Nanobody substitutions at the Thr-bearing helices of limonene-1,2-epoxide hydrolase

A threonine on a helix of limonene-1,2-epoxide hydrolase from Sphingomonadales lay at the centre of this site, where four residues of the starting nanobody met it. The effect of each substitution was read from a computed model of the complex and its interface score, so neither structures nor outcomes were measured.

Target sequence: MSAQRTVEDFLDAWSGGIDAIRCSFQGYFTDQTVWENVGMSTTVGAQQGLSIIDEFERTADMGAIIVDMMYIATDGNRVLTERIDRIMGKDGSEKLAIRLMGIFEVEGGKIVHWRDYFDTAPLTVSN

Starting nanobody: EVQLVESGGGVVQPGGSLRLSCVASRIGYRLIFIAWYRQTPGNQRDWLATILINGVTNYADSVKGRFTVSRDNAKNTVYLQMNSLRPEDTALYYCRDVLRGYWGQGTLVTVSS

A model of the two together, with the target as the first chain:
């Protein structure tokens, strides 16, 4: 399985709901996987990553994440994405849409490093 | 390190109202995903309400209809308006930056006759 397919399958699973998101972290992360939301948080392993997912589910009533892939490119085992992550409520409403760039490093069908860069300026509303 | 600072706590009679505020200590720190929690002694912090930078809100059933979270983006401030207060609302109230994992120091609300 290519590095690109690994990342696509990981991200595509999120549309399947909270349980699918949890399974994707458990299936695609190692216990040493580093996930960085640059400037915000860094986690190691699936359990720390899932604690962030759990808080989103509780506090934003998150039911799924719909990923709109804009561009994807692969350089060896590194996969670069430009995408929009749409956080969907359990009621089907869109709670937040995040435009971002991400880089994934894949080894043996597992994500070993993942960094997401997103600009919070478009989320800020000037009064 | 950025600090979140809550204010507006105090003593109020049952049925009364208070407005809490949450601000960041650092200029340019954006309040994107802010949640209010409260804590009584010996218990875990309970989630109450959330507001996102785009104005989307979510409430725990226990406070729905009585509490309103809002924001003023020009002042980079998040508010919790608490109405029809009850003695069981007595707690230490915190704001939390959910994306970054930071907590404020808390502000005490006491509801007593």
């Amino acid at each position: 399985m290519s590095a690109q397919r690994t990342v696509e399958d990981f991200l595509d699973a999120w549309s399947g709901g909270i349980d699918a998101i949890r399974c994707s972290f458990q299936g695609y992360f190692t216990d040493q996987t580093v996930w960085e939301n640059v400037g915000m948080s860094t986690t190691v392993g699936a359990q720390q990553g899932l604690s962030i997912i759990d808080e989103f589910e509780r506090t934003a009533d998150m039911g799924a994440i719909i990923v709109d892939m804009m561009y994807i490119a692969t350089d060896g085992n590194r996969v670069l994405t430009e995408r929009i992550d749409r956080i969907m409520g359990k009621d089907g409403s869109e709670k937040l849409a995040i435009r971002l760039m991400g880089i994934f490093e894949v080894e043996g069908g597992k994500i070993v490093h993942w960094r997401d860069y997103f600009d919070t300026a478009p989320l800020t509303v000037s009064n | 390190e950025v600090q979140l600072v809550e204010s507006g706590g105090g003593v109020v009679q049952p049925g009364g109202s208070l407005r809490l505020s949450c601000v960041a200590s650092r200029i340019g720190y954006r309040l994107i995903f802010i949640a209010w929690y409260r804590q009584t002694p010996g218990n875990q912090r309970d989630w109450l309400a959330t507001i996102l930078i785009n104005g989307v809100t979510n409430y725990a059933d226990s406070v729905k209809g009585r509490f309103t979270v809002s924001r003023d983006n020009a002042k980079n401030t998040v508010y919790l308006q608490m109405n029809s207060l009850r003695p069981e609302d007595t707690a230490l109230y915190y704001c939390r930056d959910v994306l970054r994992g930071y907590w404020g120091q808390g502000t005490l609300v006491t509801v007593s006759s």

Numbering runs sequentially along each chain and follows no antibody scheme. The central threonine was target Thr59, with Glu55, Phe56, Arg58 and Ala60 on the same helix. The nanobody's CDR1 and CDR2 also reached a second helical patch, target Thr120 to Thr124, while CDR2 lay against target Lys95 and CDR3 against target Met40, both on strands. Every substitution was made in the nanobody, and each mutant was compared with the parent, meaning the best design up to that point.

1. N58Y, in CDR2, was predicted to impair binding severely. Asn58 had formed a hydrogen bond to the backbone of target Thr59. The mutant could not be placed on the target with confidence, so it had no reliable contacts to compare. A bulky ring may have fitted poorly where a small amide had approached the helix backbone. The starting design remained the parent.

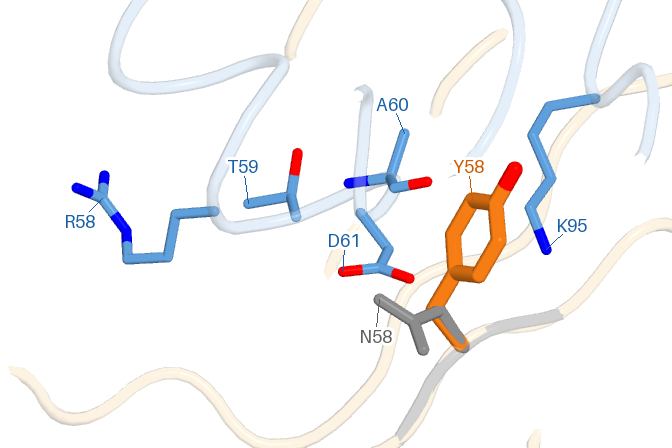
N58Y laid onto the parent's pose near target Thr59, Ala60 and Asp61, with the old side chain gray, the new one orange and target residues blue. Only one of the repeated predictions is pictured each time, with dashes for its possible hydrogen bonds; some don't hold up in repeat predictions, and the text doesn't count them.

2. With F33Y, in CDR1, predicted affinity rose. Phe33 had rested against target Phe56, Thr59 and Ala60. Tyr33 kept the Phe56 contact and hydrogen-bonded to Thr59, although binder Leu99 lost touch with target Met40. The added hydroxyl probably suited a spot where an aromatic neighbour and a polar one sat together. This mutant became the parent.

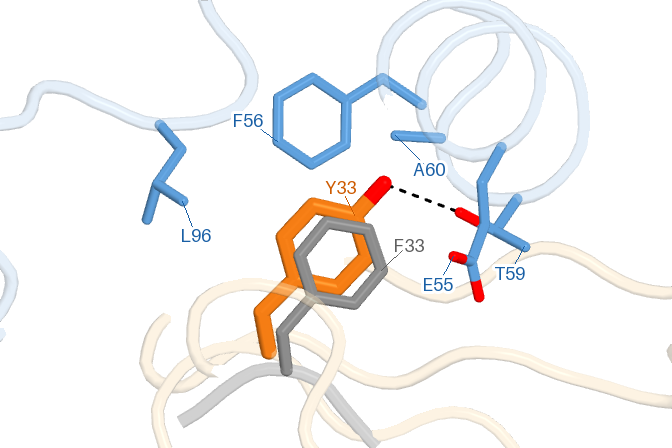
F33Y beside target Phe56, Thr59 and Ala60.

3. R30Y, also in CDR1, improved the modelled interface. In the parent, Arg30 had hydrogen-bonded to the backbone of target Thr120 and touched Ala121, whereas Tyr30 lay against target Thr124. Giving up a hydrogen bond thus brought no net penalty, perhaps because a long, charged side chain was a poor match for this uncharged patch. The substitution was carried forward.

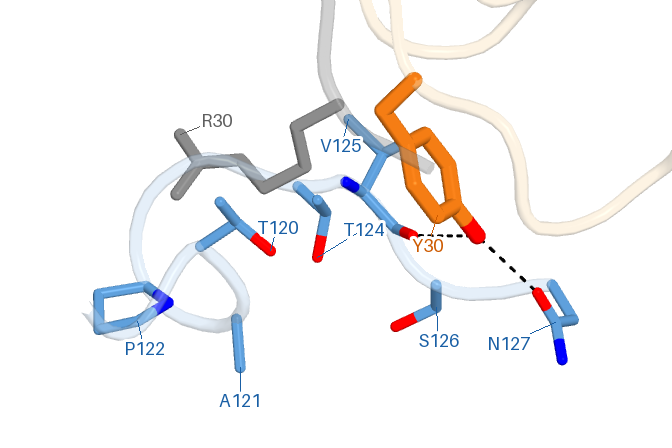
R30Y near target Thr120, Ala121 and Thr124.

4. The CDR1 mutant Y29D was superior by the score. Neither Tyr29 nor Asp29 held a steady contact with the target, so the contacts did not explain the gain. An effect on loop shape or overall charge was possible, but unproven. Asp29 joined Tyr30 and Tyr33 in the parent.

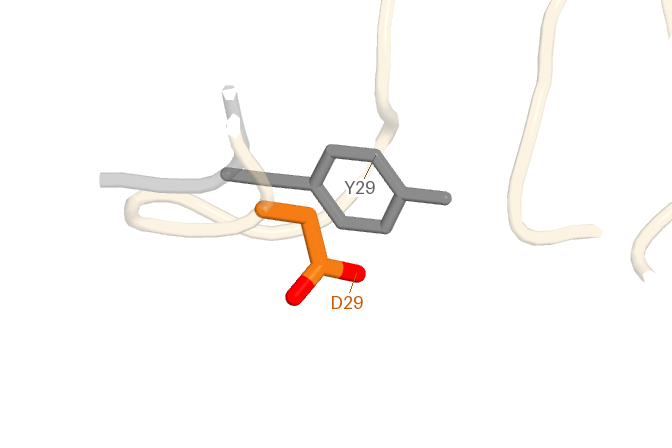
Y29D, with no target residue close enough to be drawn.

5. Y30R returned arginine to CDR1, and predicted affinity fell. The tyrosine's contact with target Thr124 gave way to arginine contacts with Thr120 and Ala121. This agreed with mutant 3 and showed that the preference for tyrosine over arginine survived the change at neighbouring position 29. Tyr30 stayed.

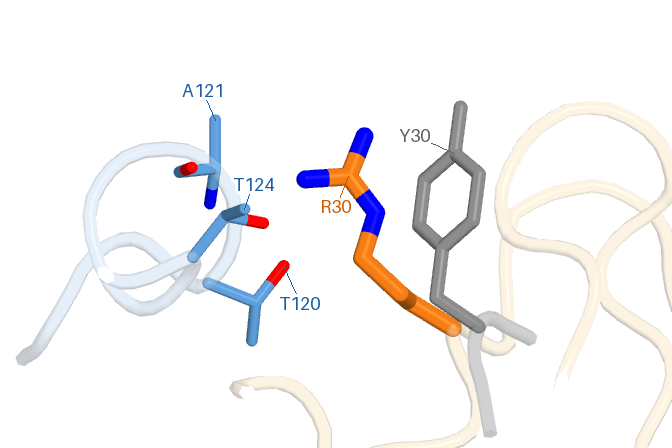
Y30R with target Thr120, Ala121 and Thr124.

6. With L52W, in CDR2, the modelled interface deteriorated. Leu52 had leaned on target Lys95, while Trp52 reached target Phe56, Ala60, Ile87 and Leu96 instead. Binder Ile32 also met target Met40, and binder Tyr33 gained hydrogen bonds to the backbone of target Thr59 and Ala60, but binder Tyr30 left target Thr124. The large indole may have shifted the nanobody into a less favourable seat, in which extra contacts did not make up for those lost. Leu52 was kept.

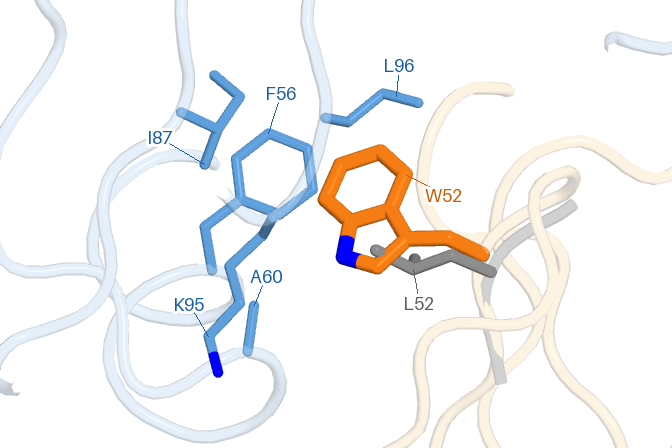
L52W among target Phe56, Ala60, Ile87, Lys95 and Leu96.

7. N58Y, now made in the parent with three CDR1 substitutions, lowered predicted affinity sharply. This time the model gave a usable pose. The hydrogen bond from Asn58 to the target Thr59 backbone was replaced by one from Tyr58 to the Ala60 backbone, and the ring lay on target Ala60 and Asp61. Binder Tyr33 picked up target Ala60, but binder Leu52 lost target Lys95. The longer side chain seemed to reach past the original anchor and disturb the rest of CDR2. The parent was unchanged.

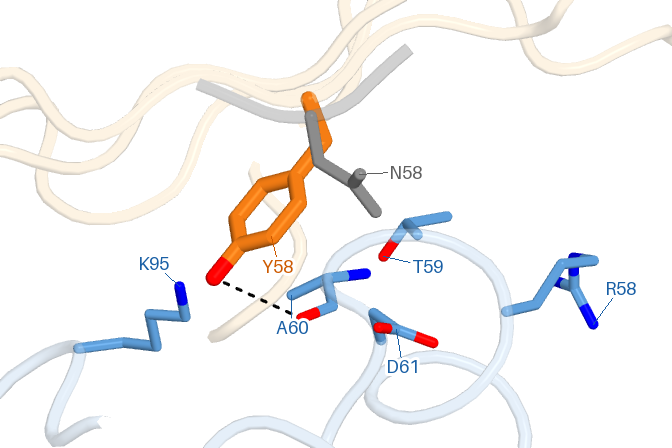
N58Y alongside target Thr59, Ala60, Asp61 and Lys95.

8. I53S, in CDR2, was far inferior by the score. Ile53 had nestled against target Leu123 and Thr124, and the serine mutant yielded no trustworthy pose. A small polar side chain would leave that leucine poorly covered, which suggested that this hydrophobic contact helped to position the nanobody. The mutant was discarded.

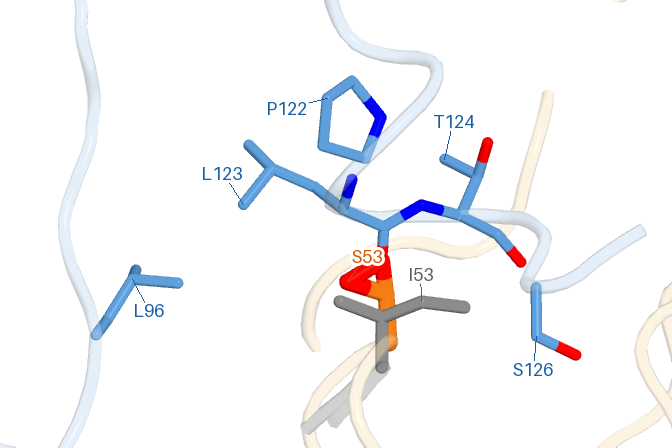
I53S near target Leu123 and Thr124.

9. A35L, at the end of CDR1, was predicted to weaken binding greatly. Ala35 had touched target Thr59. Leu35 touched both Thr59 and Glu55, and binder Tyr30 gained a contact with target Ala121. Since the alanine's methyl group already reached the central helix, leucine probably crowded it, while also bringing a greasy side chain up to a charged glutamate. Ala35 was retained.

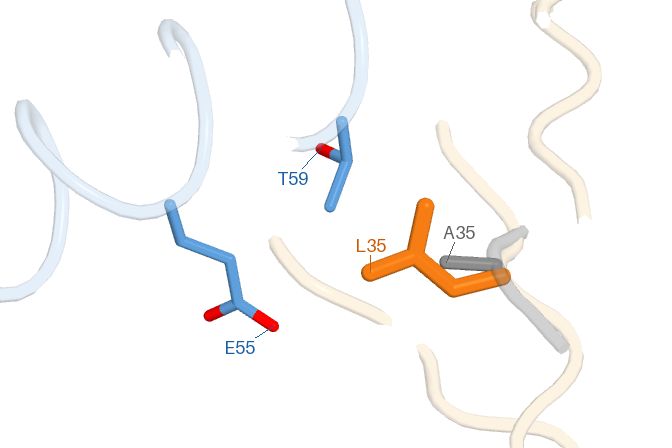
A35L facing target Glu55 and Thr59.

10. For I53L, in CDR2, predicted affinity fell steeply. Leu53 still met target Leu123 but no longer reached Thr124, as Ile53 had. The two residues have the same size and similar hydrophobicity, so shape was the likely difference. Together with the serine result, this pointed to a need for a nonpolar side chain that branches close to the backbone. Ile53 stayed in the parent.

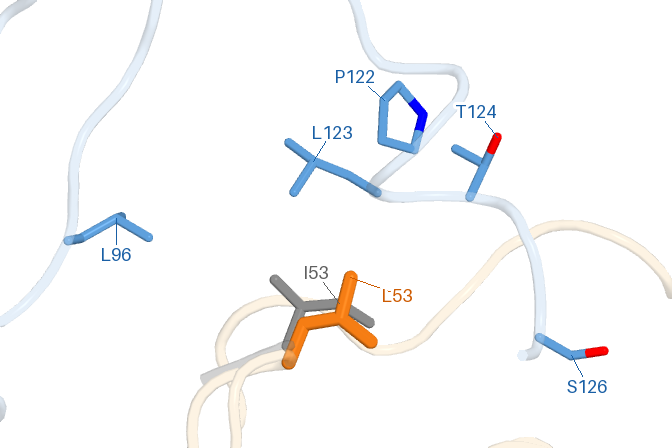
I53L near target Leu123 and Thr124.

11. G101L, in CDR3, was predicted to improve binding. Gly101, with no side chain, had made no lasting target contact. Leu101 settled against target Ser41 and Ile52, and binder Arg96 stopped packing against target Glu55 while keeping its salt bridge there. The leucine apparently covered nonpolar surface that had gone unused at the edge of the site. This mutant became the new parent.

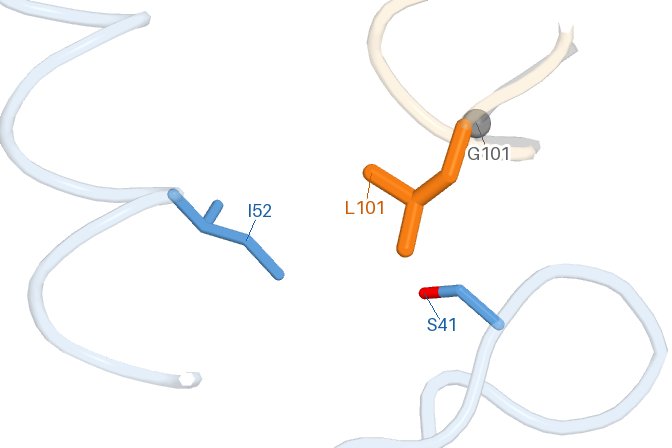
G101L with target Ser41 and Ile52.

12. L99T, in CDR3, made the modelled interface deteriorate markedly. In the parent, Leu99 had spanned target Met40 and Phe56, and its backbone had hydrogen-bonded to target Ser41. Thr99 kept the Met40 contact and the hydrogen bond but lost Phe56. Binder Ala35 also parted from target Thr59, while binder Arg96 regained its packing on target Glu55. Threonine was probably too short and polar to bridge the two hydrophobic residues, and Leu99 was kept.

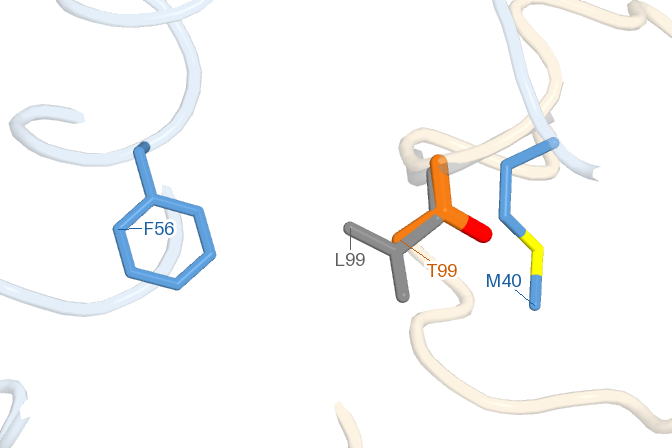
L99T beside target Met40 and Phe56.

13. The CDR3 mutant R100Q was inferior by the score. Arg100 and Gln100 both lay against target Met40, and the only other difference was renewed packing of binder Arg96 on target Glu55. These contacts did not account for the drop, although arginine's length or charge may have mattered. The parent kept Arg100.

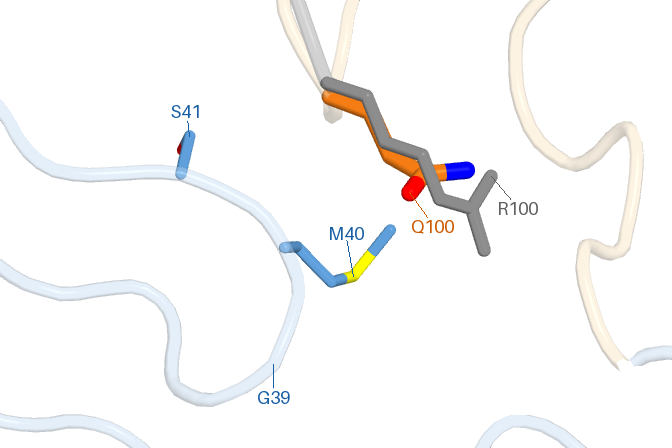
R100Q near target Gly39, Met40 and Ser41.

14. Y30Q, in CDR1, left predicted affinity essentially unchanged. Gln30 touched target Thr120, where Tyr30 had touched Thr124. Neither the aromatic ring nor its Thr124 contact therefore appeared essential. With two neutral residues performing alike, the earlier gain at this position may have come mainly from removing arginine. Tyr30 was left in place.

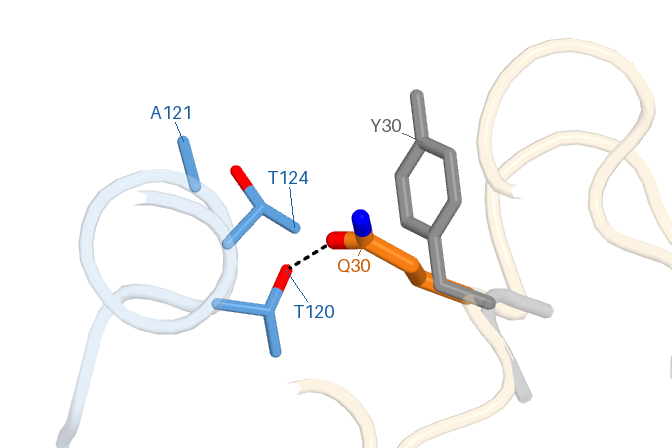
Y30Q with target Thr120, Ala121 and Thr124.

15. N58Y, made in the parent carrying Leu101, was predicted to impair binding. As in mutant 7, Tyr58 exchanged the hydrogen bond to the target Thr59 backbone for one to Ala60 and lay on Ala60 and Asp61, while binder Tyr33 gained target Ala60. Binder Ala35, Trp47 and Leu52 lost their contacts with target Thr59, Arg58 and Lys95, respectively. The penalty was milder than before, but its recurrence in different parents suggested a local misfit. Asn58 was retained.

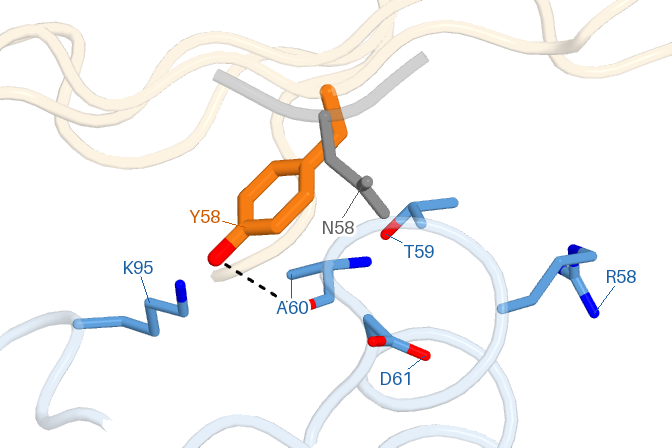
N58Y next to target Arg58, Thr59, Ala60, Asp61 and Lys95.

16. With L101V, in CDR3, predicted affinity fell. Leu101 had rested on target Ser41 and Ile52, whereas Val101 only grazed Ser41. Binder Trp47 lost target Arg58, and binder Arg96 again packed against target Glu55. Like glycine, valine seemed too short to reach the target's isoleucine, so hydrophobic character alone was not enough. Leu101 stayed.

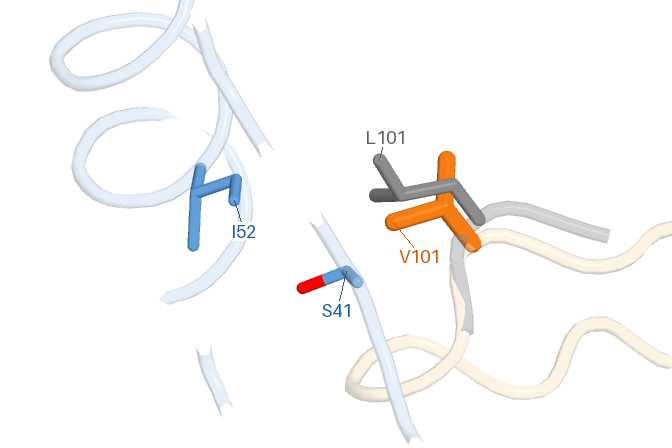
L101V with target Ser41 and Ile52.

17. L52I, in CDR2, was about level with the parent by the score. The new isoleucine kept the leucine's contact with target Lys95 and added target Leu96. Binder Arg96 packed against target Glu55, but the backbone hydrogen bond from binder Leu99 to target Ser41 was lost. Unlike position 53, this position tolerated either isomer, which suggested that size mattered more here than branching. The parent was not replaced.

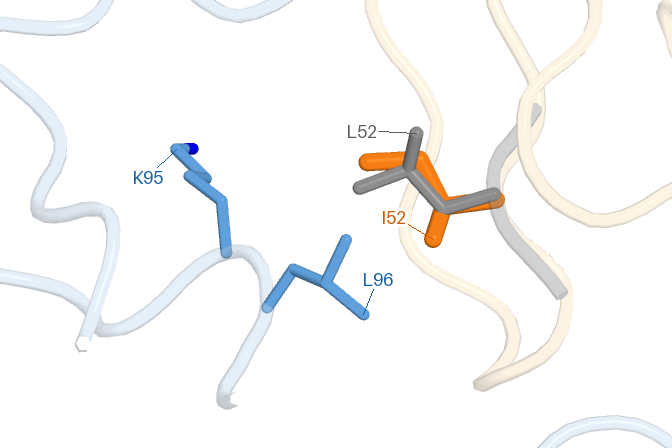
L52I beside target Lys95 and Leu96.

The best design overall was mutant 11, which carried Y29D, R30Y, F33Y and G101L. It was far superior to the starting nanobody by the score, and its interface was predicted with confidence.

Final nanobody: EVQLVESGGGVVQPGGSLRLSCVASRIGDYLIYIAWYRQTPGNQRDWLATILINGVTNYADSVKGRFTVSRDNAKNTVYLQMNSLRPEDTALYYCRDVLRLYWGQGTLVTVSS

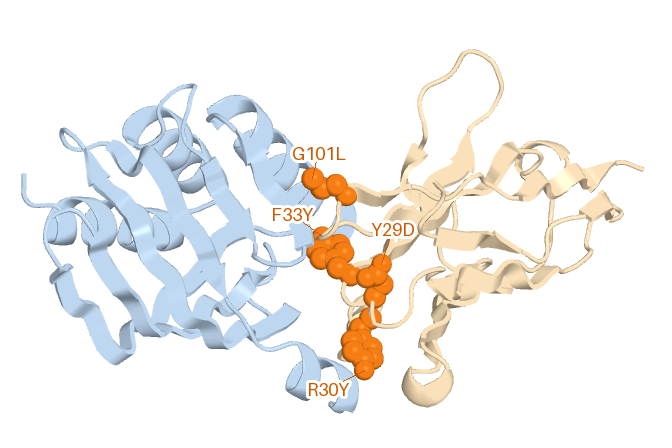
The whole final complex, with the target pale blue, the nanobody pale orange and the side chains that differ from the start as orange spheres.

The predictions favoured a close, partly polar fit around target Thr59 and Phe56. That meant tyrosine at binder position 33 for its ring and hydroxyl, a small alanine at 35, and asparagine at 58 to bond with the helix backbone. Binder Tyr37, Thr50 and Arg96 also made polar contacts with this helix, and Asn54 with the target Lys95 backbone, but none of these was varied.

Around that centre, the models favoured aliphatic side chains of the right reach and shape. These were isoleucine at binder 53 for target Leu123 and Thr124, leucine at 99 for target Met40 and Phe56, leucine at 101 for target Ser41 and Ile52, and leucine or isoleucine at 52 for target Lys95. Neutral tyrosine or glutamine suited binder position 30. Aspartate at 29 and arginine at 100 were preferred for reasons the contacts did not reveal.

The predictions argued against arginine at binder position 30, shorter side chains at 99 and 101, and serine or even leucine at 53. They also disfavoured added bulk at 35, 52 and 58, where larger residues touched more of the target yet lowered predicted affinity.